The surface this nanobody covered on the phenol 2-monooxygenase P0 subunit from Burkholderiales was a patch of largely hydrophobic strands, bordered by loops and a helical stretch that carried a few charged side chains.

Target sequence: MISPSATTGDALPDVDVTRKFVSRVERHDDGLVSFEFAIGWPELSVDLLLPEPAFMAFCDRHQVTRLEN

Starting nanobody: EVQLVESGGGLVQPGGSLRLSCAASGSISRLLIAAWYRQAPGKGRELVAGITSSGRTYYADSVKGRFTISRDNAKNTLYLQMNSLRPEDTAVYYCAFPGMDLPTYDAGDYWGQGTLVTVSS

Co-folded model of the target and the binder:
């Protein structure tokens, strides 16, 4: 995927509008991971909570781009 | 296997309205995010509108105030109400359900064949 910094001088047609994002990743003492998952626009997002192995598989399967932690 | 069936496209005059529907078949929905995309001739694919499992909605600036995305969770059906249509809205419209993967790894890459919307006088 092209860089998520689309506002940095190539704002034109670089849109991979199917790109998936993960942000706000927080690992908890009980083995759960909370995070935000988005598609296309980073603002089109949901909050999720998964066990660590499921979070890893989710990120791998969706080929997510990590945004700021 | 999930199949997506778009419907509701057609020919409409400028200023007119259409309602698009997208039904998913063959699966129990764990939809996180659902979206409508469109592709006009000679152009790249554009994200038009999205709706989350919590019901939050987002729109491309070009359709804001004219299009409304909605969802019937019981029927696993996504809708796009398109009002005040303009010739530049002419495109093939596609739905996508990118959140159907847990725990099955089906990551919402399912697309229908699309429904054509033509806005012309």
């Amino acid at each position: 995927m092209i860089s998520p910094s689309a506002t940095t001088g190539d704002a034109l047609p670089d849109v991979d509008v199917t790109r998936k994002f993960v942000s706000r990743v927080e690992r908890h003492d009980d083995g759960l991971v909370s995070f935000e998952f988005a598609i296309g626009w980073p603002e089109l997002s949901v909050d999720l909570l998964l066990p660590e192995p499921a979070f890893m598989a989710f990120c791998d399967r969706h080929q997510v781009t990590r945004l700021e932690n | 296997e999930v199949q997506l069936v778009e419907s509701g496209g057609g020919l409409v005059q400028p200023g007119g309205s259409l309602r698009l529907s997208c039904a998913a078949s063959g699966s129990i929905s764990r939809l996180l995010i659902a979206a409508w995309y469109r592709q006009a001739p000679g152009k790249g694919r554009e994200l038009v509108a999205g709706i989350t499992s919590s019901g939050r909605t987002y729109y491309a600036d070009s359709v804001k105030g004219r299009f409304t995305i909605s969802r019937d969770n019981a029927k696993n059906t996504l809708y796009l109400q398109m009002n005040s249509l303009r010739p530049e809205d002419t495109a093939v419209y596609y739905c996508a359900f990118p959140g159907m993967d847990l725990p099955t790894y089906d990551a919402g890459d399912y697309w229908g064949q699309g429904t054509l919307v033509t806005v012309s006088s």

All structures and outcomes here were computed by predicting each complex and scoring its interface, and none was measured. Numbering runs sequentially along each chain, without an antibody scheme.

Initially, the binder's CDR1 residues Leu32 and Ile33 lay on the strands, CDR2 covered target Trp41 through Val46, and CDR3 reached target Lys20 and the helical region. Framework residues met the target loops at Val17, Thr18 and Trp41.

The first swap, P98T in CDR3, was predicted to stabilize the complex and gave the new working design. Threonine kept proline's contact with target Ile39 and added Phe37. Nearby, binder Met100 reached target Leu50, binder Ala107 met target Phe58, and binder Asp106 formed a salt bridge with target Arg61. Removing proline's backbone restraint may have let the loop settle.

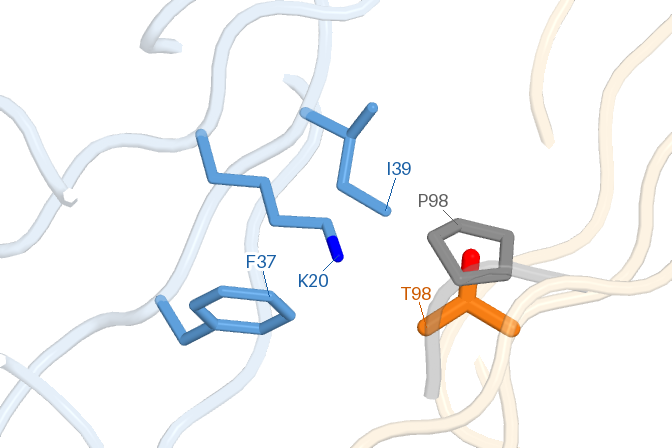
P98T beside target Lys20, Phe37 and Ile39, with the old side chain gray, the new one orange and target residues blue. These views use one predicted model apiece and draw its polar contacts as dashes; the text counts only contacts that most of the models share.

G50P in CDR2, with T104S and D109V in CDR3, was far inferior by the score. No reliable binding pose emerged. Valine could not replace binder Asp109's salt bridge to target Lys20, and proline may have strained the backbone near target Trp41 and Leu44. Binder Thr104 had made no consistent contact.

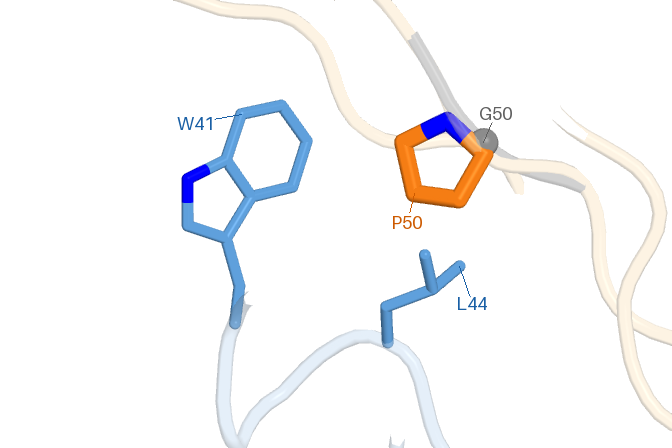
G50P overlaid on the earlier pose, with target Trp41 and Leu44.

Combining L32N, R56Y and D109G, one in each CDR, was predicted to destabilize the complex greatly. The binder could not be placed with confidence. Its Leu32 had rested against target Phe37 and Leu48, probably poor partners for polar asparagine, while its Arg56 had only grazed target Ser45. Glycine also removed the charge facing target Lys20.

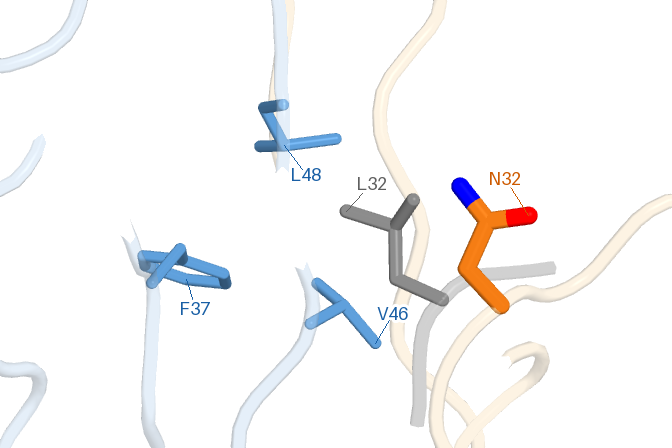
L32N superimposed on the earlier pose, near target Phe37, Val46 and Leu48.

The design with L32V in CDR1 and A107Y in CDR3 came out inferior by the score. Valine retained target Phe37 and Leu48 and added Val46. Tyrosine reached target Leu50 but lacked alanine's backbone hydrogen bond to target His62, and binder Thr52 lost target Val46. The added packing may not have repaid those losses.

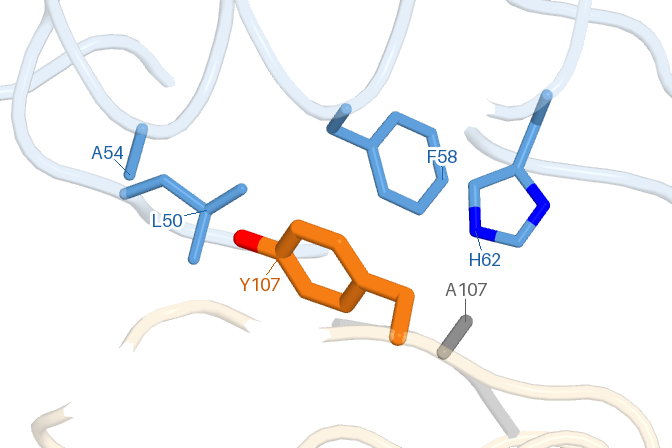
A107Y with target Leu50, Ala54, Phe58 and His62.

Two CDR3 swaps, Y105M and D109W, scored far below the working design and left the pose uncertain. Binder Tyr105 had lain across target Leu50, Pro51 and Ala54. Methionine could plausibly suit that patch, so the stronger suspect was a bulky, neutral tryptophan opposite target Lys20.

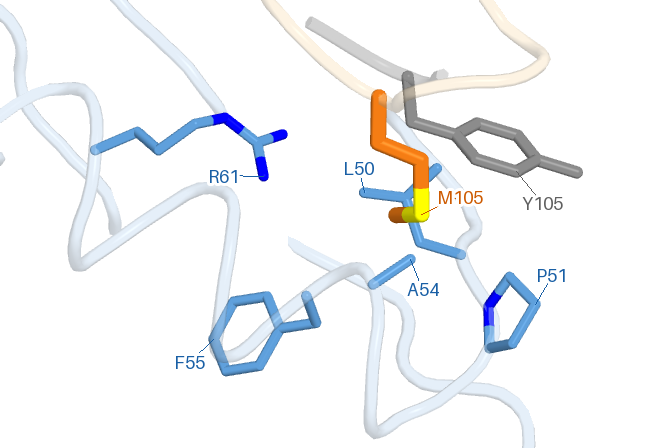
Y105M placed on the earlier pose, with target Leu50, Pro51, Ala54, Phe55 and Arg61.

For R30F in CDR1, Y59M in CDR2 and D109E in CDR3, the prediction was a large destabilization, without a dependable pose. Binder Arg30 and Tyr59 had only brushed target Leu48 and Trp41, respectively. Glutamate kept the negative charge, so the bridge to target Lys20 may have needed aspartate's shorter reach, although either companion swap could have been responsible.

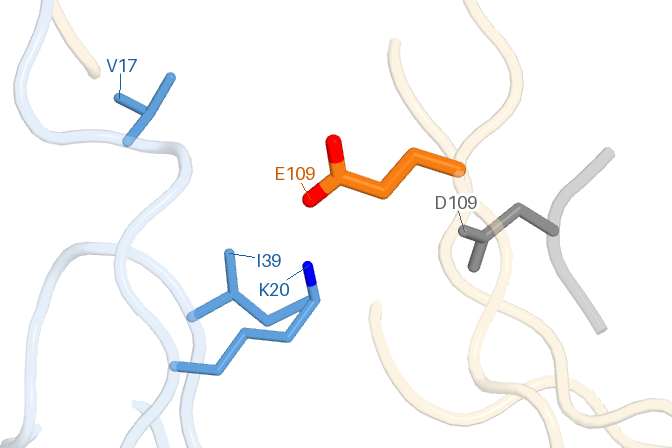
D109E near target Val17, Lys20 and Ile39.

Pairing I33Y in CDR1 with G50V in CDR2 proved far inferior by the score. Again the binder found no convincing placement. Its Ile33 had nestled against target Phe37, Ala38, Ile39 and Leu44, and its Gly50 had sat close to target Trp41 and Leu44. Enlarging both probably crowded this region.

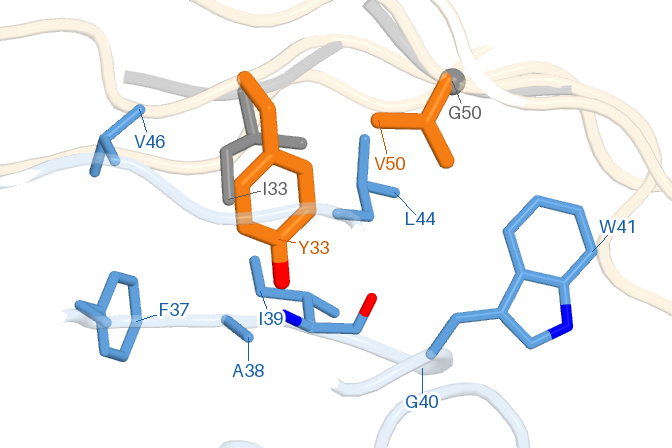
I33Y and G50V overlaid on the earlier pose, with target Phe37 through Trp41, Leu44 and Val46.

Y105Q and G108D, both in CDR3, were predicted to stabilize the complex and joined P98T in the working design. Glutamine traded tyrosine's packing for a light touch on target Pro51 and Ala54, position 108 had no steady contact before or after, and binder Ala107 stopped packing against target His62. The contacts did not explain the gain.

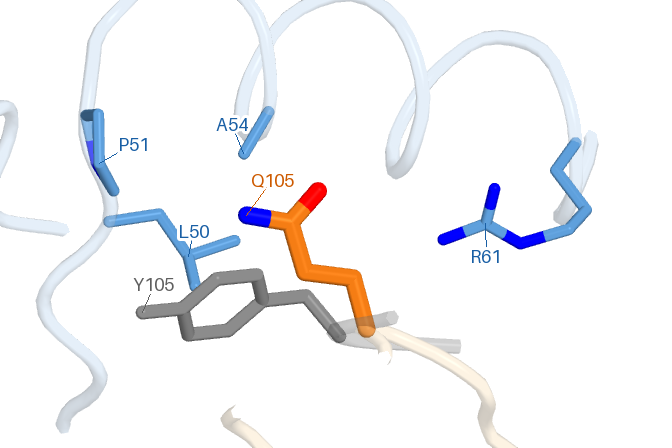
Y105Q beside target Leu50, Pro51, Ala54 and Arg61.

With Y58K in CDR2 and M100F in CDR3, the design was superior by the score, and both swaps were kept. Lysine still lay against target Trp41 and Leu44, presumably using its long hydrocarbon stem. Tyrosine's hydrogen bond to the target Glu43 backbone disappeared, but binder Arg56 supplied one. Phenylalanine spanned target Leu48 and Leu50, where methionine had most recently reached only Leu48. Either change could have helped.

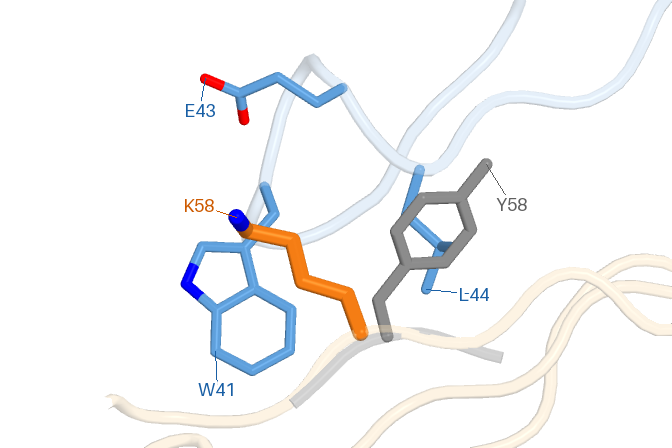
Y58K with target Trp41, Glu43 and Leu44.

L32T in CDR1, together with I51R and R56Q in CDR2, was predicted to destabilize the complex severely. Threonine gave up leucine's packing against target Phe37, Val46 and Leu48, and glutamine lost arginine's hydrogen bonds to the target backbone at Glu43 and Ser45. Position 51 still only skimmed target Leu44. Losing a hydrophobic anchor and a polar one together was the likely cost.

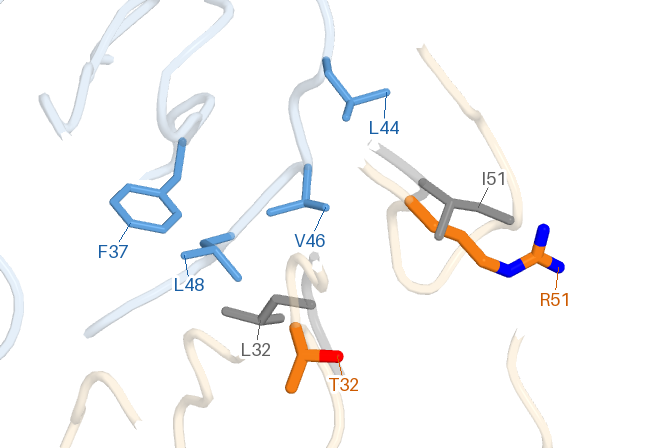
L32T and I51R among target Phe37, Leu44, Val46 and Leu48.

A design carrying R56T and K58G in CDR2 and Q105D in CDR3 was far inferior by the score. Arginine's hydrogen bonds vanished again, and glycine had no side chain to cover target Trp41 and Leu44. Binder Gln105, which in the working design had settled onto target Leu50, Pro51 and Ala54, gave way to an aspartate without lasting contact. Framework Leu47 also lost target Val17 and Gly40, suggesting a wider loosening.

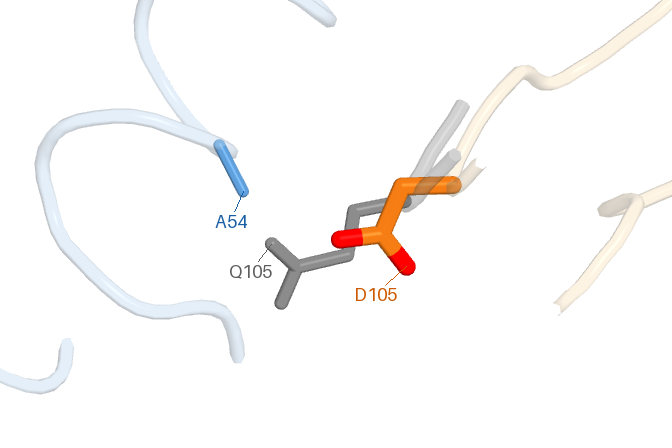
Q105D near target Ala54, with the old binder laid onto the new pose.

On its own, Q105I in CDR3 was predicted to destabilize the complex. Isoleucine merely grazed target Ala54 and left Leu50 and Pro51, perhaps because its branched side chain lacked glutamine's reach. A new salt bridge from binder Asp108 to target Arg61 and a backbone hydrogen bond from binder Ala107 to target His62 did not compensate.

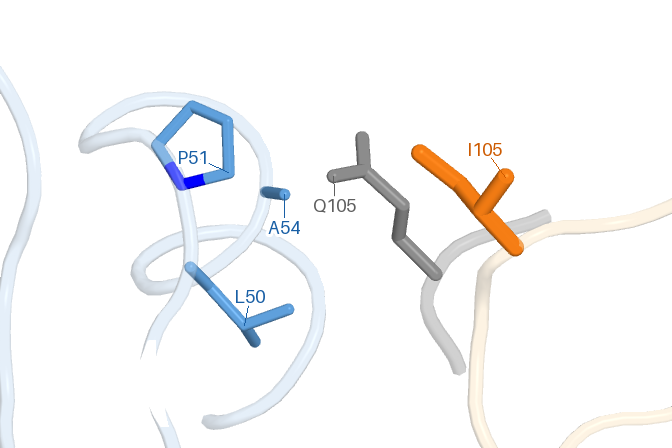
Q105I beside target Leu50, Pro51 and Ala54.

T57V and Y59L in CDR2, plus F100G in CDR3, gave an inferior score. The CDR2 positions had made only marginal contact, whereas glycine removed the ring covering target Leu48 and Leu50. That seemed the likeliest cause, though binder Arg56 also lost its hydrogen bond to target Ser45.

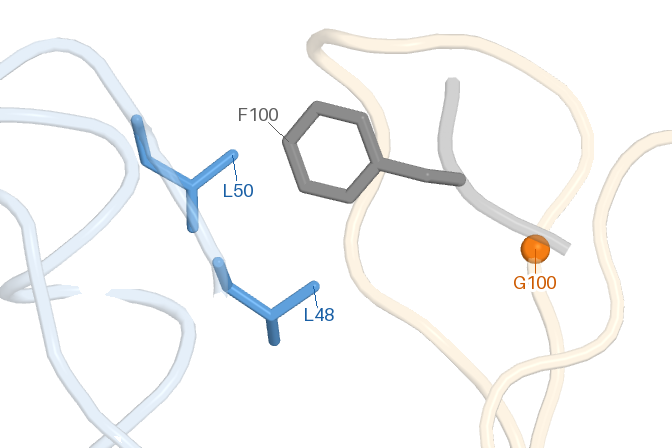
F100G with target Leu48 and Leu50.

Introducing I33F in CDR1 and A107Y in CDR3 was predicted to make the complex less stable. Both rings touched more of the target, with phenylalanine adding Phe37 and Ser45 and tyrosine adding Lys20, Phe37 and His62. However, tyrosine hydrogen-bonded to target Lys20 while binder Asp109 lost its salt bridge there, so the ring may have displaced a more valuable partner.

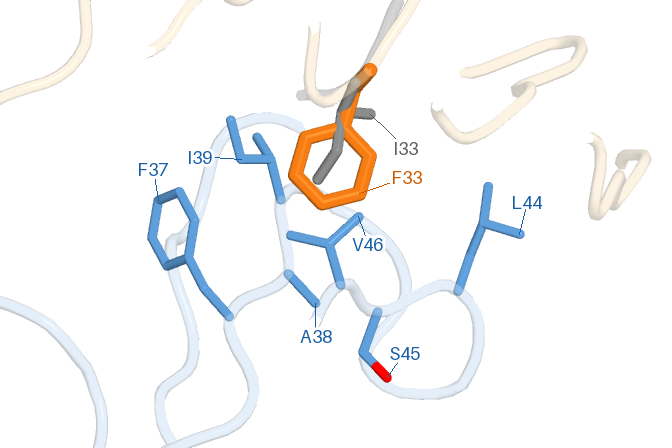
I33F against target Phe37, Ala38, Ile39, Leu44, Ser45 and Val46.

S53N in CDR2 with Q105D in CDR3 left the score essentially unchanged, and the working design stood. Asparagine, like serine, only brushed target Val46. This time aspartate kept contact with target Leu50 and Ala54, which suggested that the CDR2 swaps had driven the large drop in the earlier Q105D design.

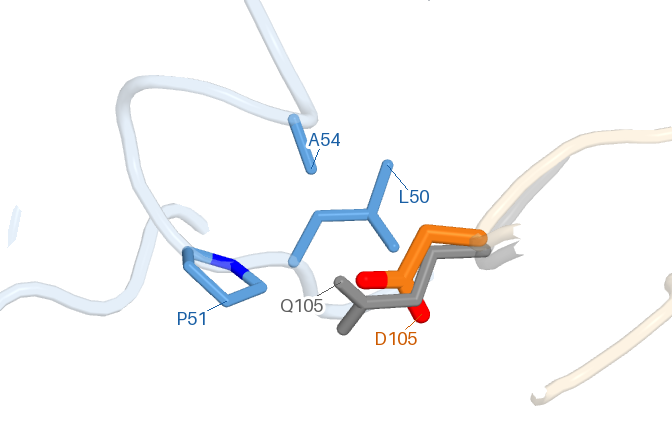
Q105D with target Leu50, Pro51 and Ala54.

S53N in CDR2, now with G99I and D101N in CDR3, was superior by the score, and all three were adopted. Position 53 still just touched target Val46, neither CDR3 position had a steady contact before or after, and binder Leu32 lost target Phe37. The contacts offered no explanation, though replacing a flexible glycine might have steadied the loop.

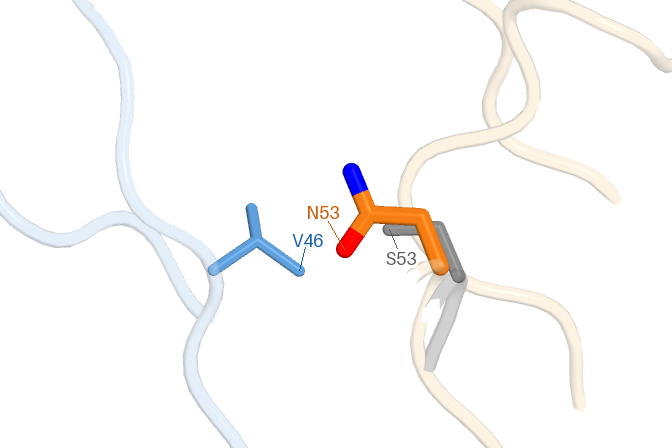
S53N next to target Val46.

That design was the best overall and far superior to the start by the score, with a confidently predicted interface. It carried S53N, Y58K, P98T, G99I, M100F, D101N, Y105Q and G108D.

Final sequence: EVQLVESGGGLVQPGGSLRLSCAASGSISRLLIAAWYRQAPGKGRELVAGITNSGRTKYADSVKGRFTISRDNAKNTLYLQMNSLRPEDTAVYYCAFTIFNLPTQDADDYWGQGTLVTVSS

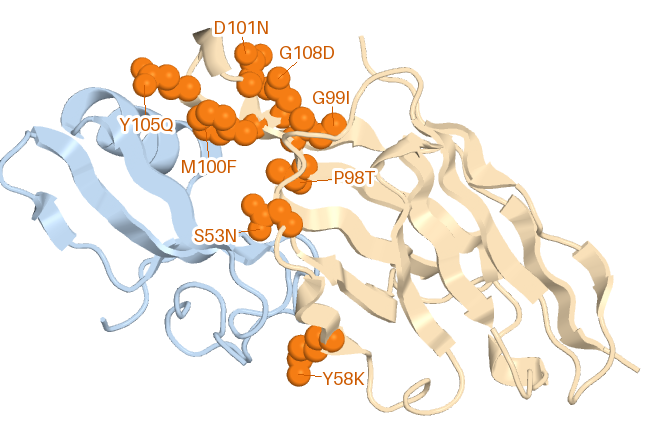
The final complex, with the target pale blue, the binder pale orange and side chains differing from the start as orange spheres.

Against this target, the predictions favored medium-sized aliphatic side chains at binder positions 32 and 33 on the strands, threonine at 98 beside target Ile39, and an aromatic ring at 100 over target Leu48 and Leu50. In CDR2 they favored arginine at 56 for hydrogen bonds to the target backbone, and a long side chain at 58 against target Trp41 and Leu44. Binder Asp109 and Asp106 paired with target Lys20 and Arg61, while framework Tyr37, Leu47 and Trp111, never varied, covered the target loops. At binder position 105, glutamine was preferred to isoleucine.

The predictions disfavored designs with polar residues at binder position 32, rings at 33 or 107, larger residues at 50, or replacements for Arg56 or Asp109. Those swaps always came with others, so each warning remained an inference, but added contact repeatedly failed to pay when an existing hydrogen bond or salt bridge was lost to a bulky ring.